Designing a Minibinder Against a MerR Family Transcriptional Regulator

A phenylalanine, its ring met by side chains from two binder helices, marked the site studied here on a MerR family transcriptional regulator from Bacillaceae. The binder was a helical miniprotein of 81 residues.

Target sequence: MTYSMKQITEMTGVPASALRYYEKESILPFVERNDKVIRVYDDVNVEWIYFIRALRETDMPIREIKEYVALYMEGDATKEERRKLLLQHEQNVEAKLSSQFEYLKRIKKKLVSYGEIEKNLQ

Starting binder sequence: STAELYRRAERLAERLASGALRVPGFSEEEQLRAALVFKFAVFKAVLRLPGDPEPAERIVEEVARRFLTPEQIERIEEAAR

Here is the predicted structure of the unmutated complex.
């Protein structure tokens, strides 16, 4: 299946300017062009776009994403290094999630305490 | 496909967060926590798309069981039907 840039932006929510930037910075690999030199995306590109979007949405620096893609292009010899890079990022995201759970518990406990104080003043 | 499973899980997380899907018996804290759990599950699943993809369902189930009780998972699934 092949897609235009417009179809990709509608499907993924990634704006055209970001797609062009990712290609320019060698973050989005394997983008082809047709005979009219117009970009044509395939299902492999769609997977990479979702992958890049997930990394950006979780605050991975562009430099680190570029590092991952460069390692990927070197092939299987870098597979463990790539896995370690993603694992470290996953751990960072999980730590933030756990912190958010602790904040939710504290906010809930604080709101209950305010309710108890309000009852006592009435 | 993995991409389709990703999109379904992402939609579930969004519905939980917005309140478009209200799980019976869940407090606001439980609604928000469930939304965050599924967002993280989607994130983990998506990180597997290039290269060596694991089954997205297994990843989502593993994350859900780590942060939610079996009862909470069952109630979410029933509400999502």
């Amino acid at each position: 299946m092949t897609y235009s840039m417009k179809q990709i932006t509608e499907m993924t929510g990634v704006p055209a300017s970001a797609l062009r930037y990712y290609e320019k910075e060698s973050i989005l690999p394997f983008v082809e062009r047709n005979d009219k030199v117009i970009r044509v995306y395939d299902d492999v590109n769609v997977e990479w776009i979702y992958f890049i979007r997930a990394l950006r949405e979780t605050d991975m620096p562009i430099r680190e994403i570029k590092e991952y893609v460069a390692l990927y292009m070197e092939g299987d010899a870098t597979k463990e290094e790539r896995r370690k890079l993603l694992l470290q990022h996953e751990q960072n995201v999980e730590a933030k999630l756990s912190s958010q759970f602790e904040y939710l518990k504290r906010i809930k406990k604080k709101l209950v305490s305010y309710g108890e104080i309000e009852k006592n003043l009435q | 496909s993995t991409a389709e499973l990703y999109r379904r899980a992402e939609r579930l997380a969004e519905r939980l967060a917005s309140g478009a899907l209200r799980v019976p018996g869940f407090s606001e804290e439980e609604q928000l926590r469930a939304a965050l759990v599924f967002k993280f599950a989607v994130f983990k699943a998506v990180l597997r798309l290039p290269g060596d993809p694991e089954p997205a369902e297994r990843i989502v189930e593993e994350v859900a069981r780590r942060f939610l009780t079996p009862e909470q998972i069952e109630r979410i699934e029933e509400a999502a039907r």

That phenylalanine, target F101, belonged to a largely hydrophobic surface that also included Y50, F51, A54, V93 and L97. Binder helix 2 lay along this surface, while helices 1 and 3 formed salt bridges with target R53 and E94, respectively. Every structure was predicted and every binding outcome inferred from those predictions, with nothing measured. Each variant was compared with the parent sequence, meaning the best design up to that point.

1. At first pass, R33V was predicted to hurt binding. Binder R33, on helix 2, had rested against target F101, whereas valine only grazed the ring, and binder F67 lost its own contact with F101. The short, branched side chain probably could not replace the long aliphatic stem of arginine. R33 was retained.

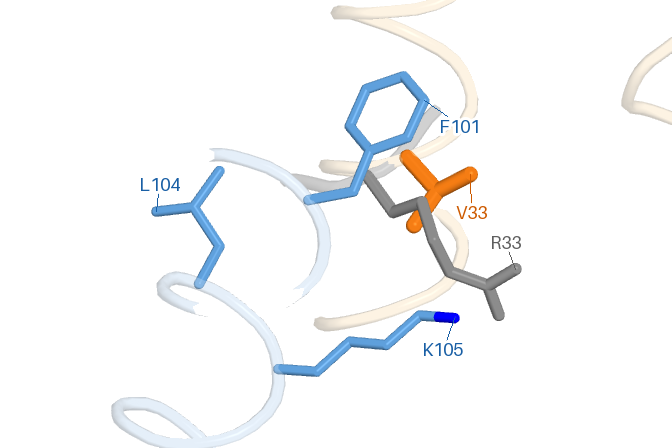
R33V is shown with target F101, L104 and K105, with the old side chain in gray, the new one in orange and target residues in blue. Here and below, any dashes link polar atoms that lie close in one sampled model; the text follows the consensus of the predictions, so the two can differ.

2. L49M merited a look because it left predicted binding about the same. In the loop after helix 2, methionine kept the leucine's contact with target E47 and also reached target Y50, but binder L47 lost touch with target E90. The gain and loss may have offset each other, and the mutation was not kept.

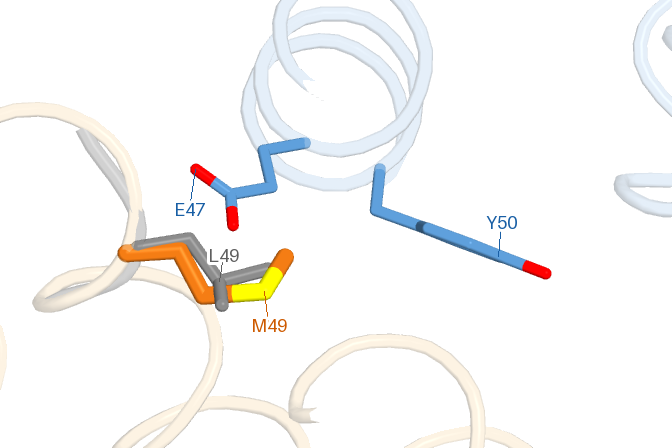
L49M is shown beside target E47 and Y50.

3. After R66N, the modelled interface was plausibly less stable. Binder R66, on helix 3, had formed a salt bridge with target E94, while the shorter, uncharged asparagine found no lasting partner. Loss of the charge pair was the likely cost, and R66 stayed.

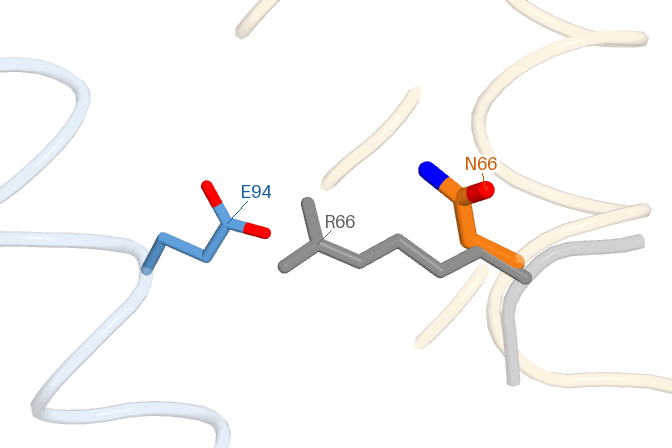
R66N is shown with target E94.

4. The computed binding call for F67Y was a gain. Phenylalanine on binder helix 3 had leaned against target F101. Tyrosine preserved that contact, added packing against target E94 and L97, and hydrogen-bonded to E94. A ring tipped with a hydroxyl apparently suited this boundary between hydrophobic and acidic surface. F67Y entered the parent sequence.

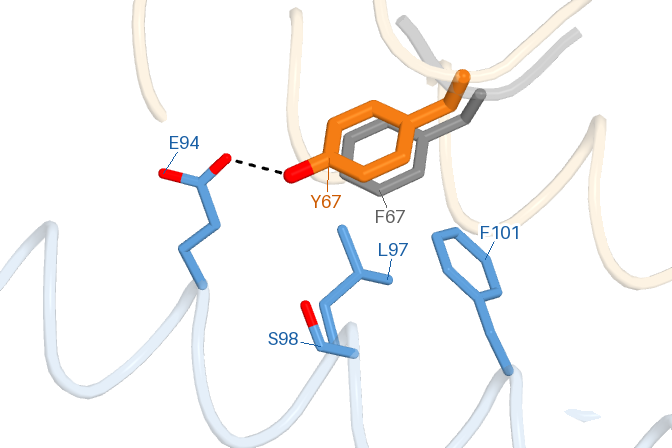
F67Y is shown among target E94, L97, S98 and F101.

5. The binder bearing L32Y was predicted to engage the target less tightly than the parent sequence did. Both side chains lay against target L104 from helix 2, so the contacts did not explain the loss. The larger, rigid ring may have fitted less comfortably. L32 was kept.

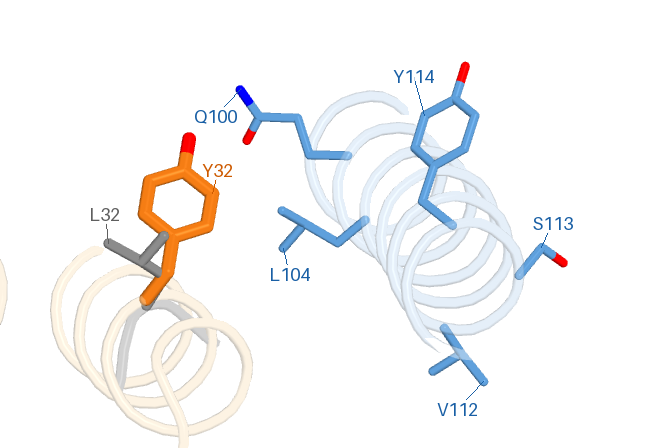
L32Y is shown with target Q100, L104 and V112 to Y114.

6. On a first reading of the prediction, R33F seemed to hurt binding. Phenylalanine still touched target F101, but binder V37 lost that ring, and binder Y67 no longer packed against target F101 or E94. Valine had also disturbed position 67, suggesting that arginine helped its neighbours settle around F101. The mutation was dropped.

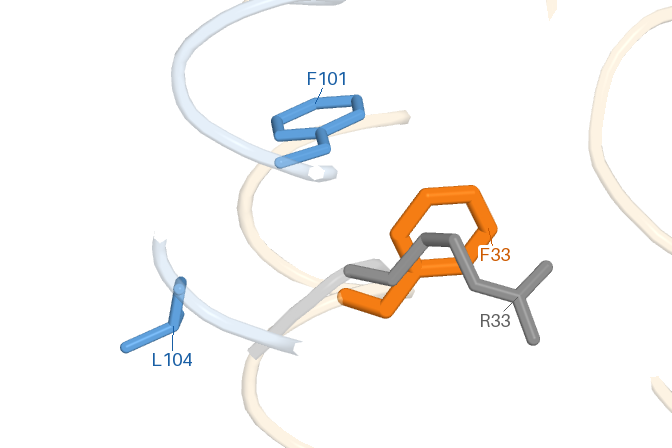
R33F is shown beside target F101 and L104.

7. L32Q was of interest because it did not appreciably move predicted binding. Glutamine maintained the leucine's contact with target L104. Taken with L32Y, this suggested that the position tolerated polarity better than aromatic bulk. The parent sequence was unchanged.

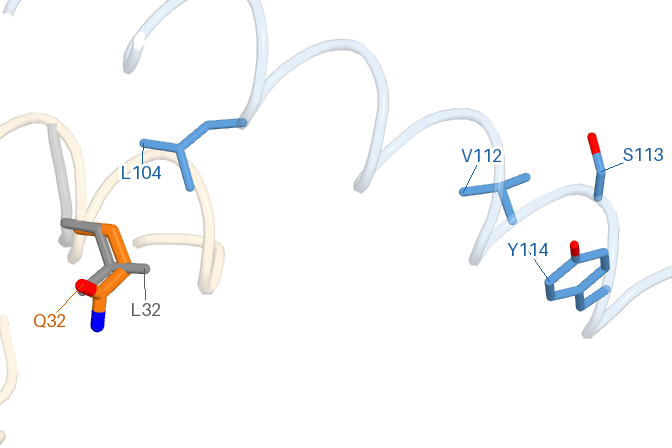
L32Q is shown with target L104 and V112 to Y114.

8. With E28D, the modelled interface was plausibly as stable as before. Neither acid made a persistent target contact from this position on helix 2. Elsewhere, binder E10 came near the like-charged target E57, and packing lapsed between binder V46 and target F51 and between binder Y67 and target E94. These shifts had no evident net cost, and E28 remained.

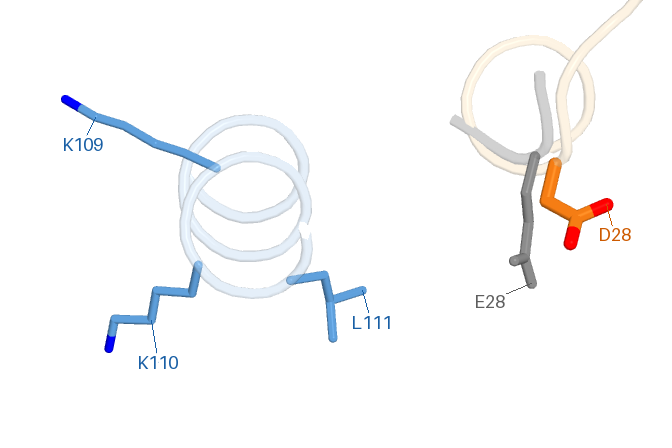
E28D is shown with target K109, K110 and L111.

9. For Y6M, the computed binding call was no change. Tyrosine on binder helix 1 had packed against target Y50 and hydrogen-bonded to target R53, and methionine held on to neither. Those interactions apparently contributed little, a reminder that a visible contact need not be an important one. The mutation was not carried forward.

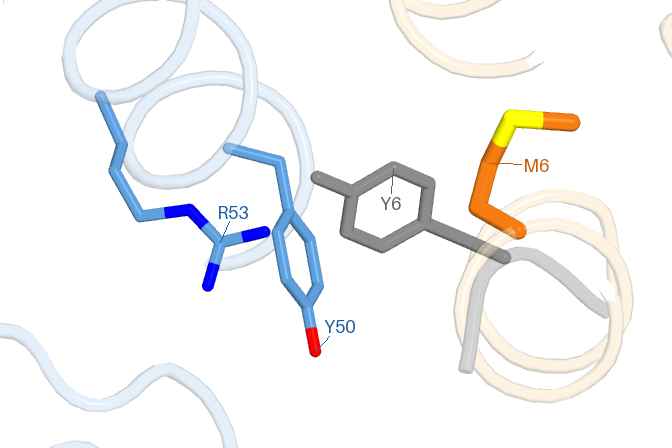
Y6M is shown with target Y50 and R53.

10. The binder carrying V46K was expected to engage the target far less tightly than the parent sequence did. Valine on helix 2 had nestled against target Y50, F51 and A54. With lysine, the binder could not be placed reliably, so no new contacts could be read. The cost of burying a charge in a hydrophobic patch was a reasonable explanation, and the variant was set aside.

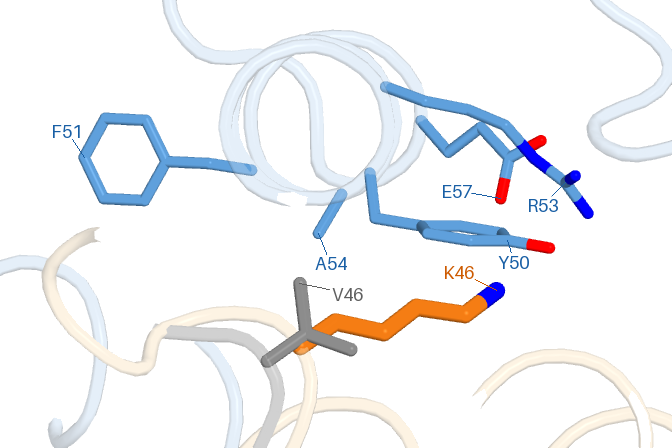
V46K is shown with target Y50, F51, R53, A54 and E57.

11. At first pass, E28K seemed neutral for predicted binding. Lysine, like the glutamate it replaced, had no regular partner on the target. Since neither shortening the side chain nor reversing its charge mattered, binder position 28 probably lay outside the working interface. E28 stayed.

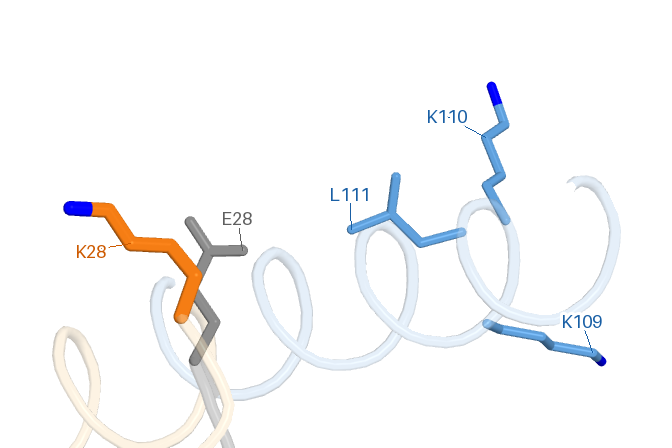
E28K is shown with target K109, K110 and L111.

12. P55E deserved a look because it improved predicted binding. Neither residue at this helix 3 position made sustained contact with the target. Elsewhere, however, binder T2 and the backbone of binder G51 gained hydrogen bonds to target E47, and binder L49 settled against target W48. The effect was presumably indirect: proline restricts the backbone, and replacing it may have let the preceding loop adjust. P55E joined F67Y in the parent sequence.

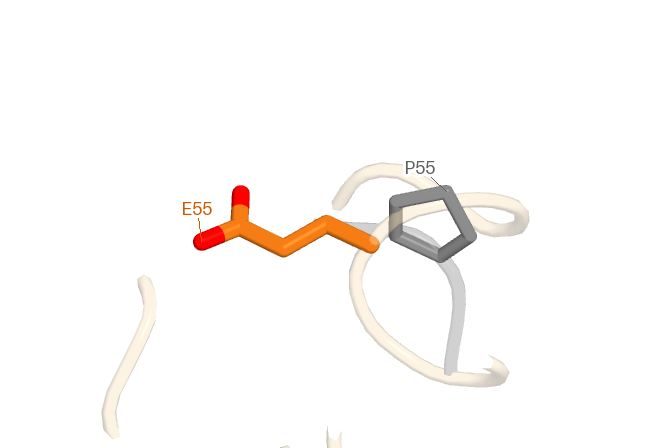
P55E is shown with no target residue near enough to be drawn.

13. After L47F, the predicted interface was plausibly far less stable. Leucine at the end of binder helix 2 had fitted against target F51, L55 and E90, but the phenylalanine variant gave no trustworthy arrangement of the complex. Both residues are hydrophobic, so size or shape was the likelier problem. L47 was retained.

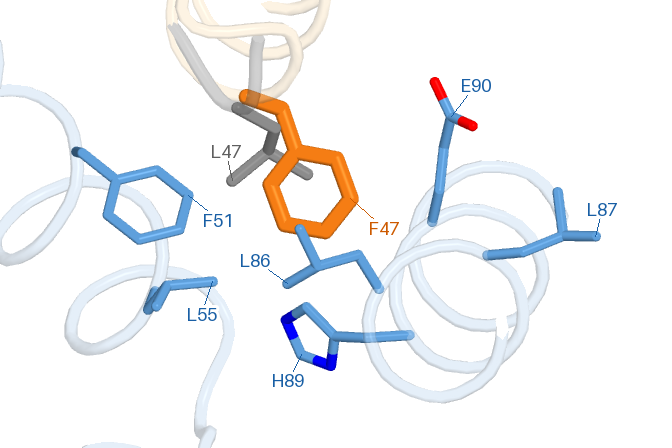
L47F is shown with target F51, L55, L86, L87, H89 and E90.

14. The computed call for E10Q was a large loss of binding. Glutamine on helix 1 still touched target R53 but could not reproduce the glutamate's salt bridge. Binder T2 also lost its hydrogen bond to target E47, and binder V46 and L47 parted from target Y50 and L55, respectively. As the two side chains are similar in size, the charge probably mattered, perhaps by holding nearby packing in register. E10 was kept.

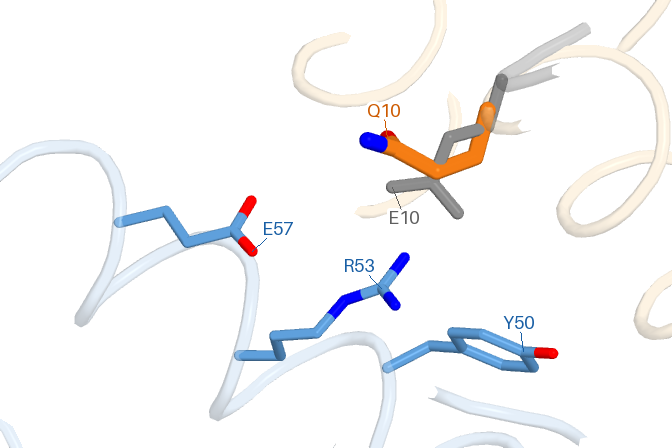
E10Q is shown with target Y50, R53 and E57.

15. The binder bearing G51H was predicted to hold the target far less tightly than the parent sequence did. The loop glycine's backbone hydrogen bond to target E47 gave way to a histidine hydrogen bond with target Y68 and packing against target Y72. Binder P50 gained contact with target F51, but binder T2, Y6 and L49 lost their respective contacts with target E47, Y50 and W48. Glycine may have allowed a loop shape that histidine could not, so that the binder shifted. G51 remained.

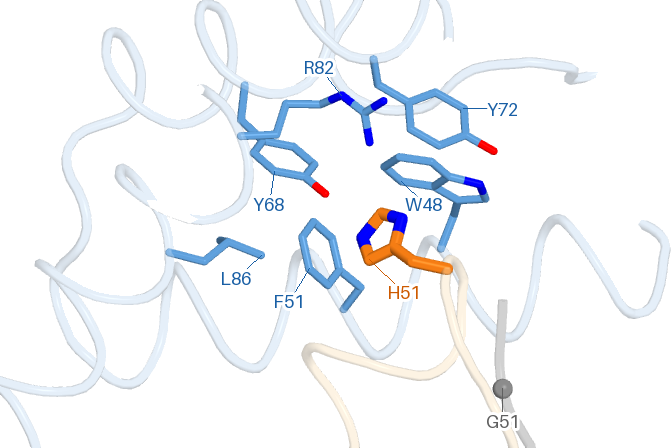
G51H is shown with the old binder overlaid on the new pose, alongside target W48, F51, Y68, Y72, R82 and L86.

16. On a quick reading, F40Y seemed to weaken predicted binding. Both rings lay against target V93, E94 and L97 from helix 2, but the salt bridge between binder R48 and target E90 disappeared. Unlike the hydroxyl added at binder position 67, this one gained no hydrogen bond to the target and may have been costly to bury. F40 was retained.

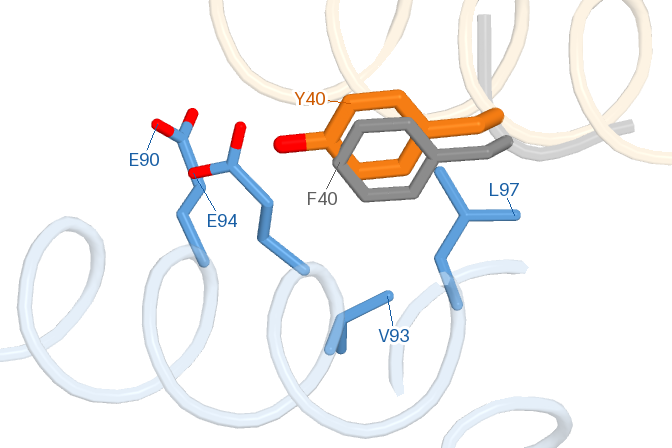
F40Y is shown among target E90, V93, E94 and L97.

17. V46M was worth examining because it strengthened predicted binding. In the parent sequence at this stage, valine touched target Y50 and F51, whereas methionine touched Y50 and A54. Binder E10 also drew near the like-charged target E57. The exchange of contacts did not by itself explain the gain, but a flexible side chain may have filled the patch better without bringing the charge of lysine. V46M was carried forward.

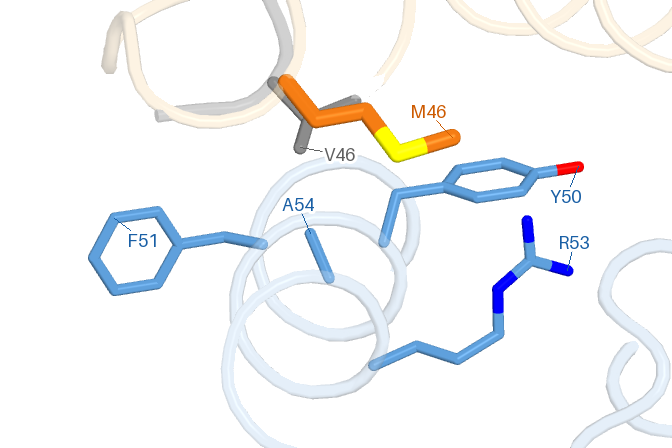
V46M is shown with target Y50, F51, R53 and A54.

18. Following A3S, the modelled interface was plausibly much less stable. Alanine on binder helix 1 had only brushed target V46 and Y50. Serine made no lasting contact, and binder Y6 separated from target Y50. These changes hardly explained so large a loss, particularly as Y6M had shed the same contact without penalty. Serine's lower helix propensity may have contributed. A3 was kept.

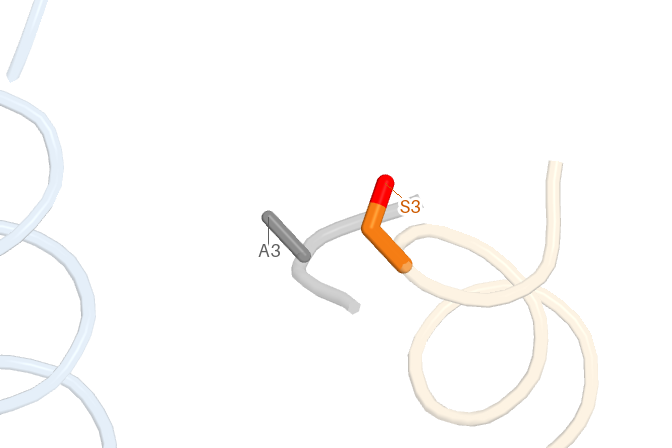
A3S is shown with the old binder overlaid on the new pose and no target residue near enough to be drawn.

The best design overall combined V46M, P55E and F67Y. It ranked far above the starting binder in predicted binding, and its interface was modelled with confidence.

Final binder sequence: STAELYRRAERLAERLASGALRVPGFSEEEQLRAALVFKFAVFKAMLRLPGDPEEAERIVEEVARRYLTPEQIERIEEAAR

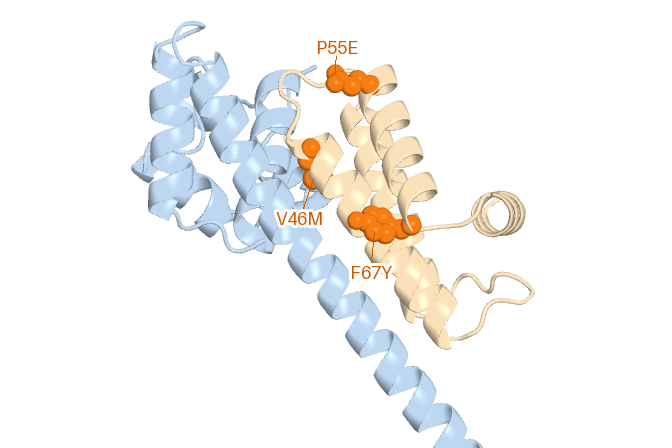
The final complex is shown with the target in pale blue, the binder in pale orange and the side chains that differ from the start as orange spheres.

Against this target, the predictions favored a hydrophobic face on binder helix 2: phenylalanine at 40 against target V93 and L97, flexible, nonpolar methionine at 46 against target Y50 and A54, and leucine at 47 against target F51 and L55. Binder L36 and F43 extended that face, although neither was varied. Around it, the preferred binder residues were an acid at 10 for target R53, arginine at 33 for target F101, arginine at 66 for target E94, and a tyrosine at 67 able to reach both E94 and F101. Alanine at 3, glycine at 51 and glutamate in place of proline at 55 were also favored, possibly for their effects on the binder's backbone.

The predictions most strongly disfavored lysine at binder position 46, phenylalanine at 47, loss of the charge at 10, histidine at 51 and serine at 3. They also argued against tyrosine at 32 or 40, valine or phenylalanine at 33, and asparagine at 66. Positions 6, 28 and 49 tolerated the mutations tried, as did 32 with glutamine, and appeared to offer the most freedom.